The target is a small peptidoglycan-associated lipoprotein from Bacillaceae.

Target sequence: MKGLPLLFIASLLFITSSCNHVDSKKDLNIDQNIKQLIFFTDDQAYEQEVSYYDAIIELKKDFPIDIKNMKIITAKNARKYYDQFDIDRCPAILLVYNDQILVKVKGEATKEQIVAPINSALEKK

Starting nanobody binder, numbered sequentially along the chain: QLQLVESGGGLVQAGGSMRLSCAASRNILTLIMGWHRQAPGKQRELVAKILFGRTNYADSVKGRFTISRDNTKNTVYLQMNSLKVEDTAVYYCAAGEYRGGWAYWGQGTQVTVSS

Backbone model:
Amino acid sequence: MKGLPLLFIASLLFITSSCNHVDSKKDLNIDQNIKQLIFFTDDQAYEQEVSYYDAIIELKKDFPIDIKNMKIITAKNARKYYDQFDIDRCPAILLVYNDQILVKVKGEATKEQIVAPINSALEKK
Amino acid sequence: QLQLVESGGGLVQAGGSMRLSCAASRNILTLIMGWHRQAPGKQRELVAKILFGRTNYADSVKGRFTISRDNTKNTVYLQMNSLKVEDTAVYYCAAGEYRGGWAYWGQGTQVTVSS
Repeated sequence: MKGLPLLFIASLLFITSSCNHVDSKKDLNIDQNIKQLIFFTDDQAYEQEVSYYDAIIELKKDFPIDIKNMKIITAKNARKYYDQFDIDRCPAILLVYNDQILVKVKGEATKEQIVAPINSALEKK
Repeated sequence: QLQLVESGGGLVQAGGSMRLSCAASRNILTLIMGWHRQAPGKQRELVAKILFGRTNYADSVKGRFTISRDNTKNTVYLQMNSLKVEDTAVYYCAAGEYRGGWAYWGQGTQVTVSS
């Protein structure tokens, strides 16, 4: 008789949602037909933000149009989007497309941890 | 390579408000943008700066002045409220690389606050 422990491996419960639907209504004015970078910034997180600044400058070398069009959301306005984008703090950077979050980096991160996934996602399509 | 043009200066009564604009000739998103001012007989001083969403202000203007930017228009603003006679100066827009100094300067715009 198979024990309940095997059914207990509802390890399916360990699957976190990595795909969030993004409501891009008028507040952010996001074009659904382009990949959109969004940088959430807070003047309280200066040491964590240096890696994000360096990453953005690095990404500009290969993706100048995407960086030019990046949206910056300051702390004053950022908290109203926390639930929508499933973030809980600044700094955070997201790449969104067609109501999907393709990349999300939040909080403490190295430049490479920010650059690598964004670079990979911007090279595709 | 980068040209900066200020506008919005003029005469205003003490207690009044004024907004300065700085139009840049190219994209400014990754630059440090700032406003400096120079009163007659004084050294030029930083008033406000912005890098992405991070802002910093001189103590003399905190709570009265707000720097902001519109990256789609390549424009930086300085909103000046509760103006005082001692705010009278030529105001300069400046730009620099994140890890560099102020490399680009506008021609300046005069702000005169009368009592």

All structures and effects on binding are computed, so they are plausible estimates rather than measurements.

## Design 1: Arg54Asn

Arg54, in the binder's CDR2, hydrogen-bonds to target Tyr53 and the backbone of Asp42 and Asp43, and rests against Asp43 and Tyr46. Replacing it with asparagine gives a better predicted binder, and the substitution is carried forward. Asn54 keeps only the Asp43 backbone bond and the Tyr46 contact, so a short polar side chain may simply fit this target loop more easily.

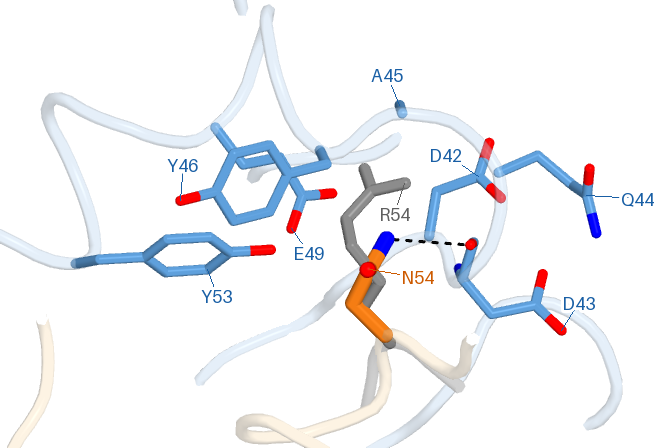
Arg54Asn near target Asp42, Asp43 and Tyr46, with the old side chain gray, the new one orange and target residues blue. Throughout, dashed lines are the polar contacts of just the one model drawn; a bond that most other predictions lack is treated as absent in the text.

## Design 2: Leu29Ile + Tyr98Phe

Leu29 in CDR1 touches target Met70 and Ile72, while Tyr98 in CDR3 lies against target Tyr53. The calculation favors the pair, and both substitutions are kept. Ile29 adds contacts with target Ile67 and Lys68, and Phe98 with target Val50 and Ile57. Broader hydrophobic packing probably helps, though this design cannot divide the credit.

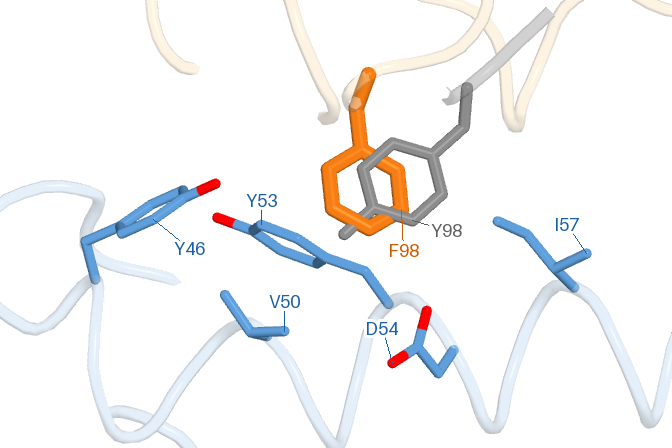
Tyr98Phe beside target Val50, Tyr53 and Ile57.

## Design 3: Ile29Val + Leu51Tyr

Binder Ile29 spans target Ile67, Lys68, Met70 and Ile72, and Leu51 in CDR2 touches target Tyr53. Predicted binding is about unchanged, and neither substitution is kept. The shorter Val29 loses Met70 and Ile72, while Tyr51 still meets Tyr53. Either both changes are tolerated or their effects cancel.

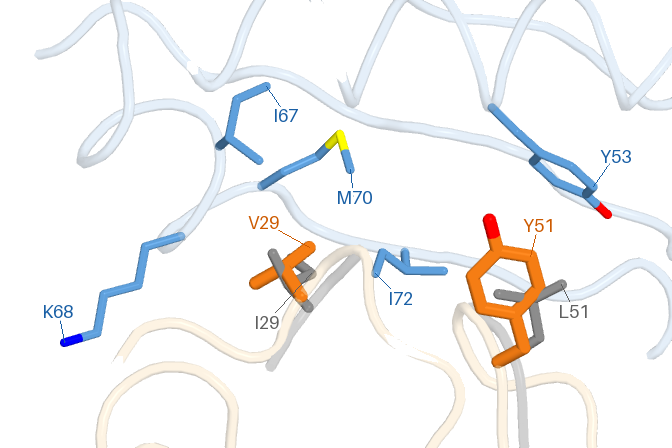
Ile29Val + Leu51Tyr with target Tyr53, Ile67, Lys68, Met70 and Ile72.

## Design 4: Phe52Val

Phe52 in CDR2 sits among target Phe39, Tyr53, Ile56, Met70 and Ile72. With valine there, the nanobody is a far poorer predicted binder and cannot be placed reliably on the target. Valine is probably too small to fill this hydrophobic pocket.

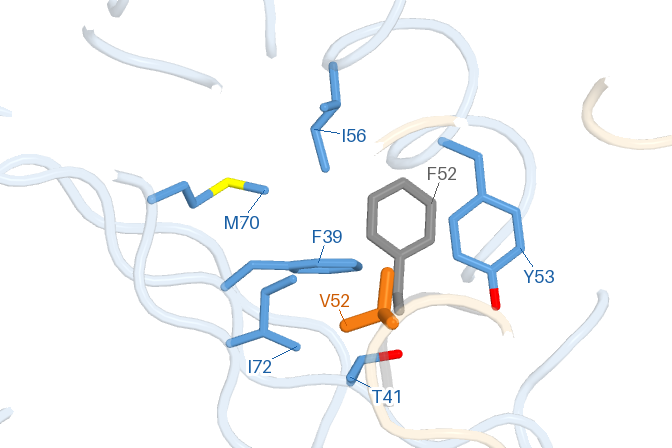
Phe52Val laid onto the earlier pose, among target Phe39, Tyr53, Ile56, Met70 and Ile72.

## Design 5: Thr30Met + Asn54Tyr

Thr30 in CDR1 touches target Ile57 and hydrogen-bonds to Lys60. Binder Asn54 contacts target Asp43 and hydrogen-bonds to its backbone and to Thr41. The pair is strongly disfavored, and no dependable binding mode emerges. Both substitutions replace small hydrogen-bonding residues with bulkier ones, so either could be responsible.

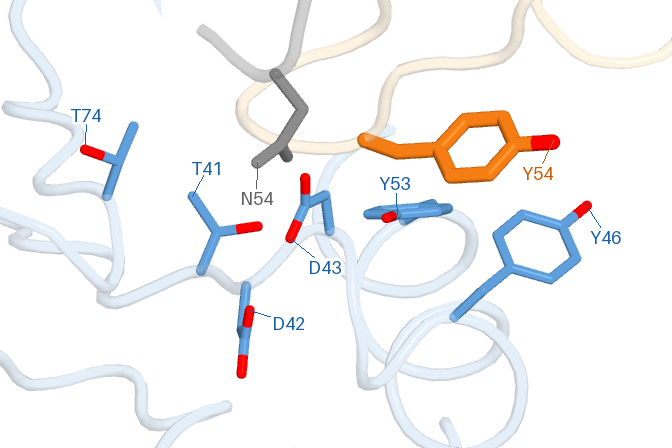
Asn54Tyr near target Thr41, Asp43 and Tyr46.

## Design 6: Phe52Tyr

This substitution adds a hydroxyl to the binder ring surrounded by target Phe39, Tyr53, Ile56, Met70 and Ile72. The result is a much poorer predicted binder, with an uncertain placement. The pocket may offer the hydroxyl neither room nor a suitable hydrogen-bond partner.

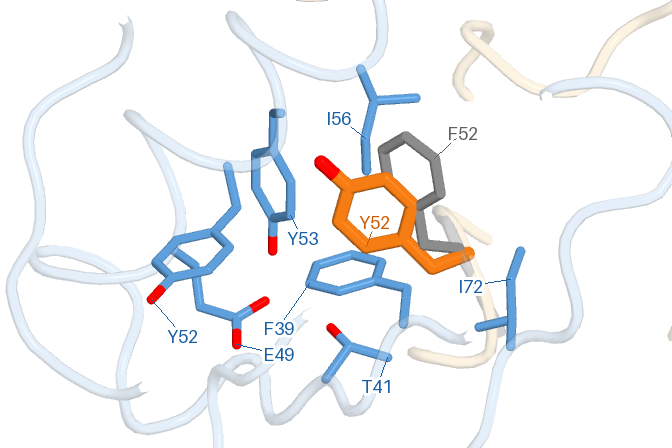
Phe52Tyr laid onto the earlier pose, near target Phe39, Tyr53, Ile56 and Ile72.

## Design 7: Asn54Arg + Phe98Tyr

Two starting residues return, replacing Asn54, which bonds to target Thr41 and Asp43, and Phe98, which touches target Val50, Tyr53 and Ile57. The calculation disfavors this against the best design so far. Arg54 meets Asp43 and Tyr46 without hydrogen bonds, and Tyr98 loses Val50. Either loss could contribute.

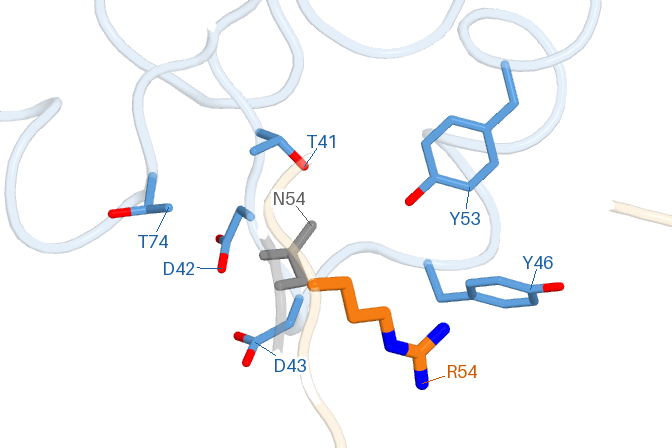
Asn54Arg beside target Thr41, Asp43 and Tyr46.

## Design 8: Phe52Val + Asn54Leu

Binder Phe52 fills the pocket around target Phe39, and binder Asn54 bonds to target Thr41 and Asp43. Changing both yields a far poorer predicted binder with no trustworthy position on the target. Phe52Val does this alone, so little can be learned here about leucine.

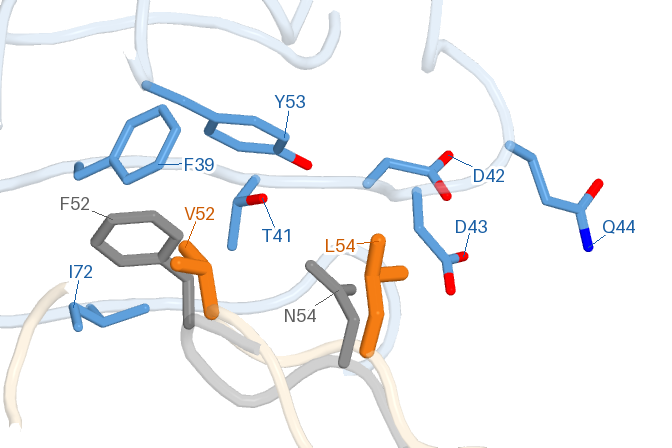
Phe52Val + Asn54Leu laid onto the earlier pose, near target Phe39, Thr41, Asp43 and Ile72.

## Design 9: Asn54Leu

Now only binder Asn54 changes, trading the amide beside target Thr41 and Asp43 for a hydrocarbon of similar size. This is strongly disfavored. Leu54 touches target Thr41, Asp42 and Asp43 but forms no hydrogen bonds. It probably shields polar groups from water without giving them new partners.

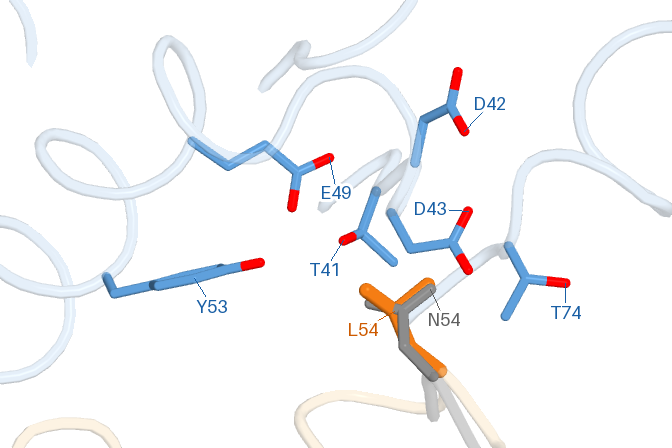
Asn54Leu against target Thr41, Asp42 and Asp43.

## Design 10: Asn54Tyr

Tyrosine alone replaces binder Asn54, the hydrogen-bond partner of target Thr41 and Asp43. The calculation finds little difference, so asparagine stays. Tyr54 loses those bonds but lies against target Tyr46, and aromatic packing may compensate. This points to Thr30Met, alone or in combination, as the likely problem in design 5.

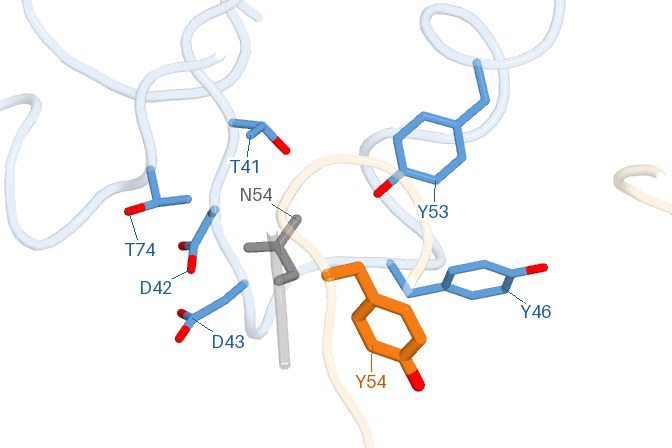
Asn54Tyr with target Thr41, Asp43 and Tyr46.

## Design 11: Ile32Val + Gly101Pro

Neither Ile32 in CDR1 nor Gly101 in CDR3 touches the target consistently. The pair makes a better predicted binder and becomes part of the best design so far. The new residues also make no lasting contact, and binder Asn54 loses its bond to target Thr41, so contacts do not explain the gain. Proline might stiffen CDR3, or valine might improve the binder's internal packing.

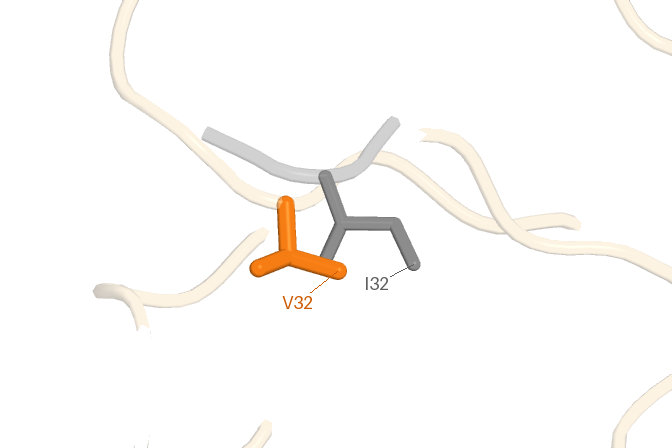
Ile32Val, with no target residue close enough to draw.

## Design 12: Phe52Ile + Gly53Gln

Binder Phe52 occupies the hydrophobic pocket, while its neighbor Gly53 only grazes target Thr41, Asp43 and Ile72. The calculation strongly disfavors the pair. Ile52 loses target Ile56 and Met70, Gln53 meets target Thr41 and Thr74, and binder Ile29 slips off target Ile67. An underfilled pocket, crowding beside it, or both may be responsible.

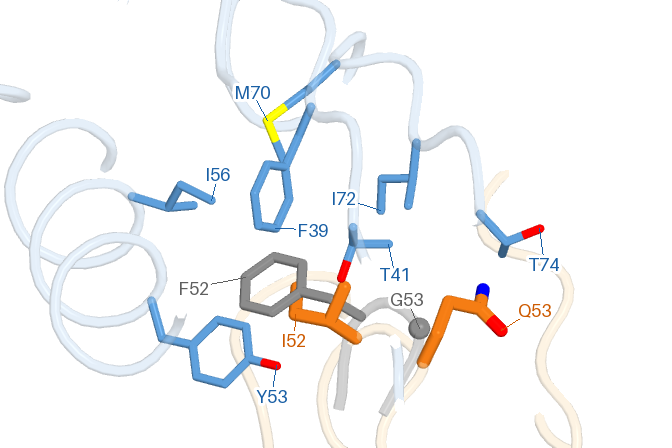
Phe52Ile + Gly53Gln near target Phe39, Thr41, Ile56, Met70 and Thr74.

## Design 13: Phe98Tyr

Binder Phe98, which lies along target Val50, Tyr53 and Ile57, regains its hydroxyl. This design is a poorer predicted binder. Tyr98 exchanges Val50 for target Tyr46, and binder Arg26 no longer sits near the like-charged target Lys60. This helical surface seems to prefer a nonpolar ring, suggesting that Tyr98Phe contributes to the gain in design 2.

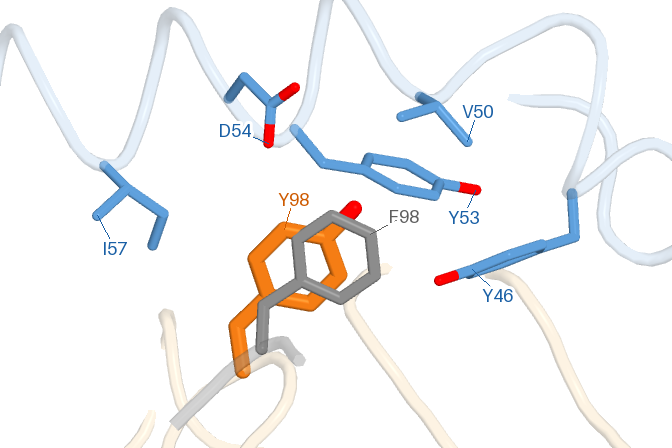
Phe98Tyr beside target Tyr46, Val50, Tyr53 and Ile57.

## Design 14: Arg99Ile

Arg99 in CDR3 forms a salt bridge with target Asp54. Isoleucine in its place is heavily disfavored, leaving the complex without a reliable arrangement. An uncharged side chain cannot make this bridge, which probably helps anchor CDR3.

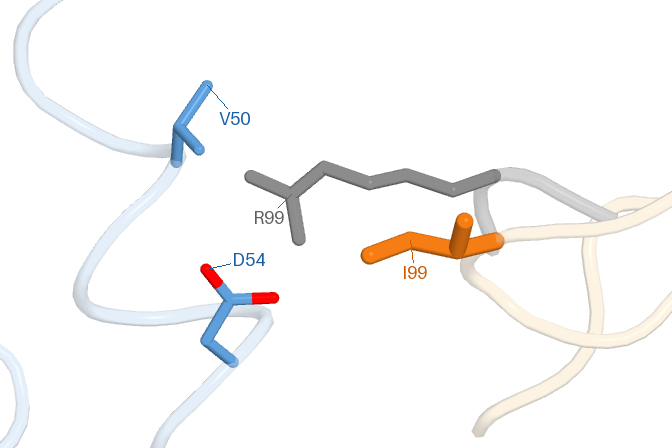
Arg99Ile laid onto the earlier pose, near target Val50 and Asp54.

## Design 15: Gly53Tyr

A large ring is added at binder Gly53, which only brushes target Thr41, Asp43 and Ile72. The nanobody becomes a far poorer predicted binder. The new tyrosine contacts target Thr41, Ile72 and Thr74, but binder Phe52 loses target Met70 and binder Ile29 loses target Ile67. Bulk here probably pushes more valuable contacts out of place.

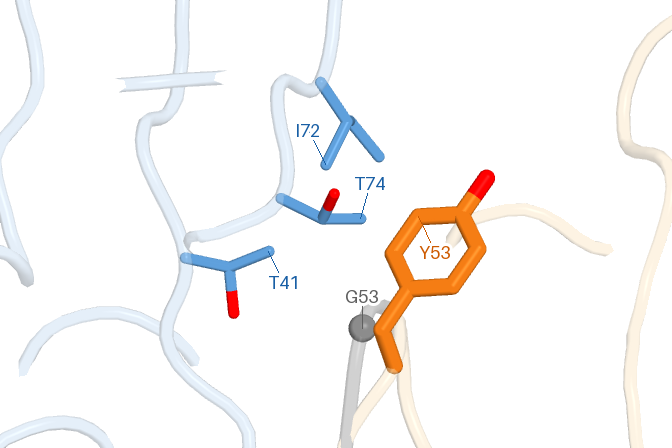
Gly53Tyr against target Thr41, Ile72 and Thr74.

## Design 16: Trp102Pro

Trp102 in CDR3 has no persistent contact with the target. Proline leaves predicted binding about level and is not adopted. Pro102 makes no steady contact either, which may explain the tolerance. Elsewhere, binder Asn27 replaces Thr30 in packing against target Lys60, and binder Asn54 regains its bond to target Thr41.

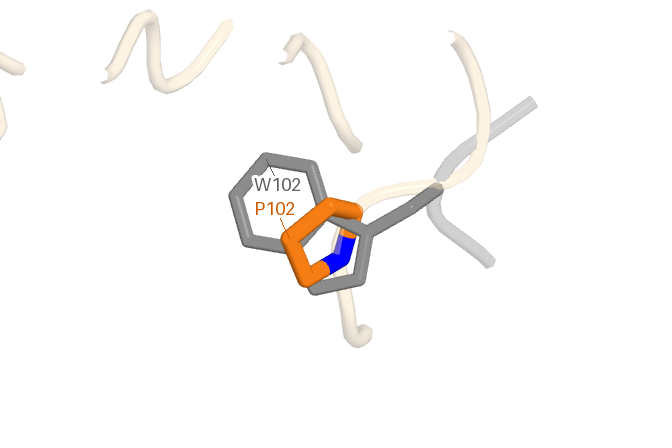
Trp102Pro, with no target residue near enough to show.

## Design 17: Phe52Leu + Phe98Tyr

Binder Phe52 contacts target Phe39, Tyr53, Ile56, Met70 and Ile72, and binder Phe98 contacts target Val50, Tyr53 and Ile57. Together the substitutions are strongly disfavored. Leu52 loses Ile56 and Met70, and Tyr98 loses Val50. Phe98Tyr alone costs less, so leucine probably adds to the damage by leaving the pocket partly empty.

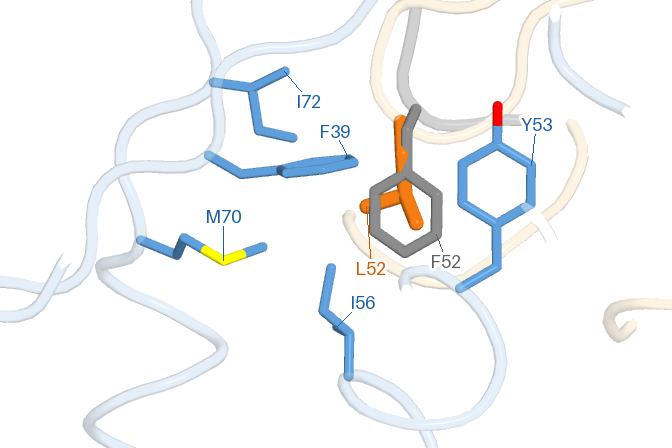
Phe52Leu among target Phe39, Tyr53, Ile56, Met70 and Ile72.

## What the predictions favor

The best design overall is design 11, carrying Leu29Ile + Ile32Val + Arg54Asn + Tyr98Phe + Gly101Pro. It is a far better predicted binder than the starting nanobody, and its interface is modeled with confidence.

Final sequence: QLQLVESGGGLVQAGGSMRLSCAASRNIITLVMGWHRQAPGKQRELVAKILFGNTNYADSVKGRFTISRDNTKNTVYLQMNSLKVEDTAVYYCAAGEFRGPWAYWGQGTQVTVSS

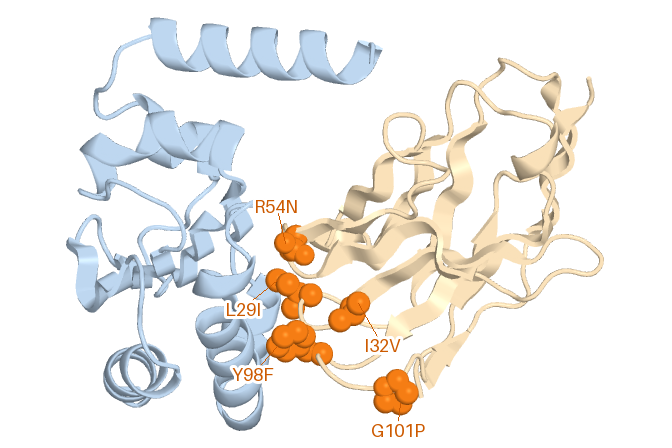
The final complex, with the target pale blue, the binder pale orange and side chains that differ from the start as orange spheres.

The predictions favor a binder built around Phe52, seated in the pocket of target Phe39, Tyr53, Ile56, Met70 and Ile72. Binder Ile29 and Phe98 extend this hydrophobic contact toward target Ile67 and Val50, respectively. Around that core, they favor a positive charge at binder position 99 for target Asp54, and probably a small hydrogen-bonding residue at position 30 for target Lys60. Binder position 53 does best as glycine, and position 54 suits asparagine or tyrosine. Val32 and Pro101 help as a pair without steady target contact.

The changes to avoid in the binder, according to the calculation, are an aliphatic residue at 52, a ring hydroxyl at 52 or 98, bulk at 53, leucine or arginine at 54, loss of the charge at 99, and probably methionine at 30.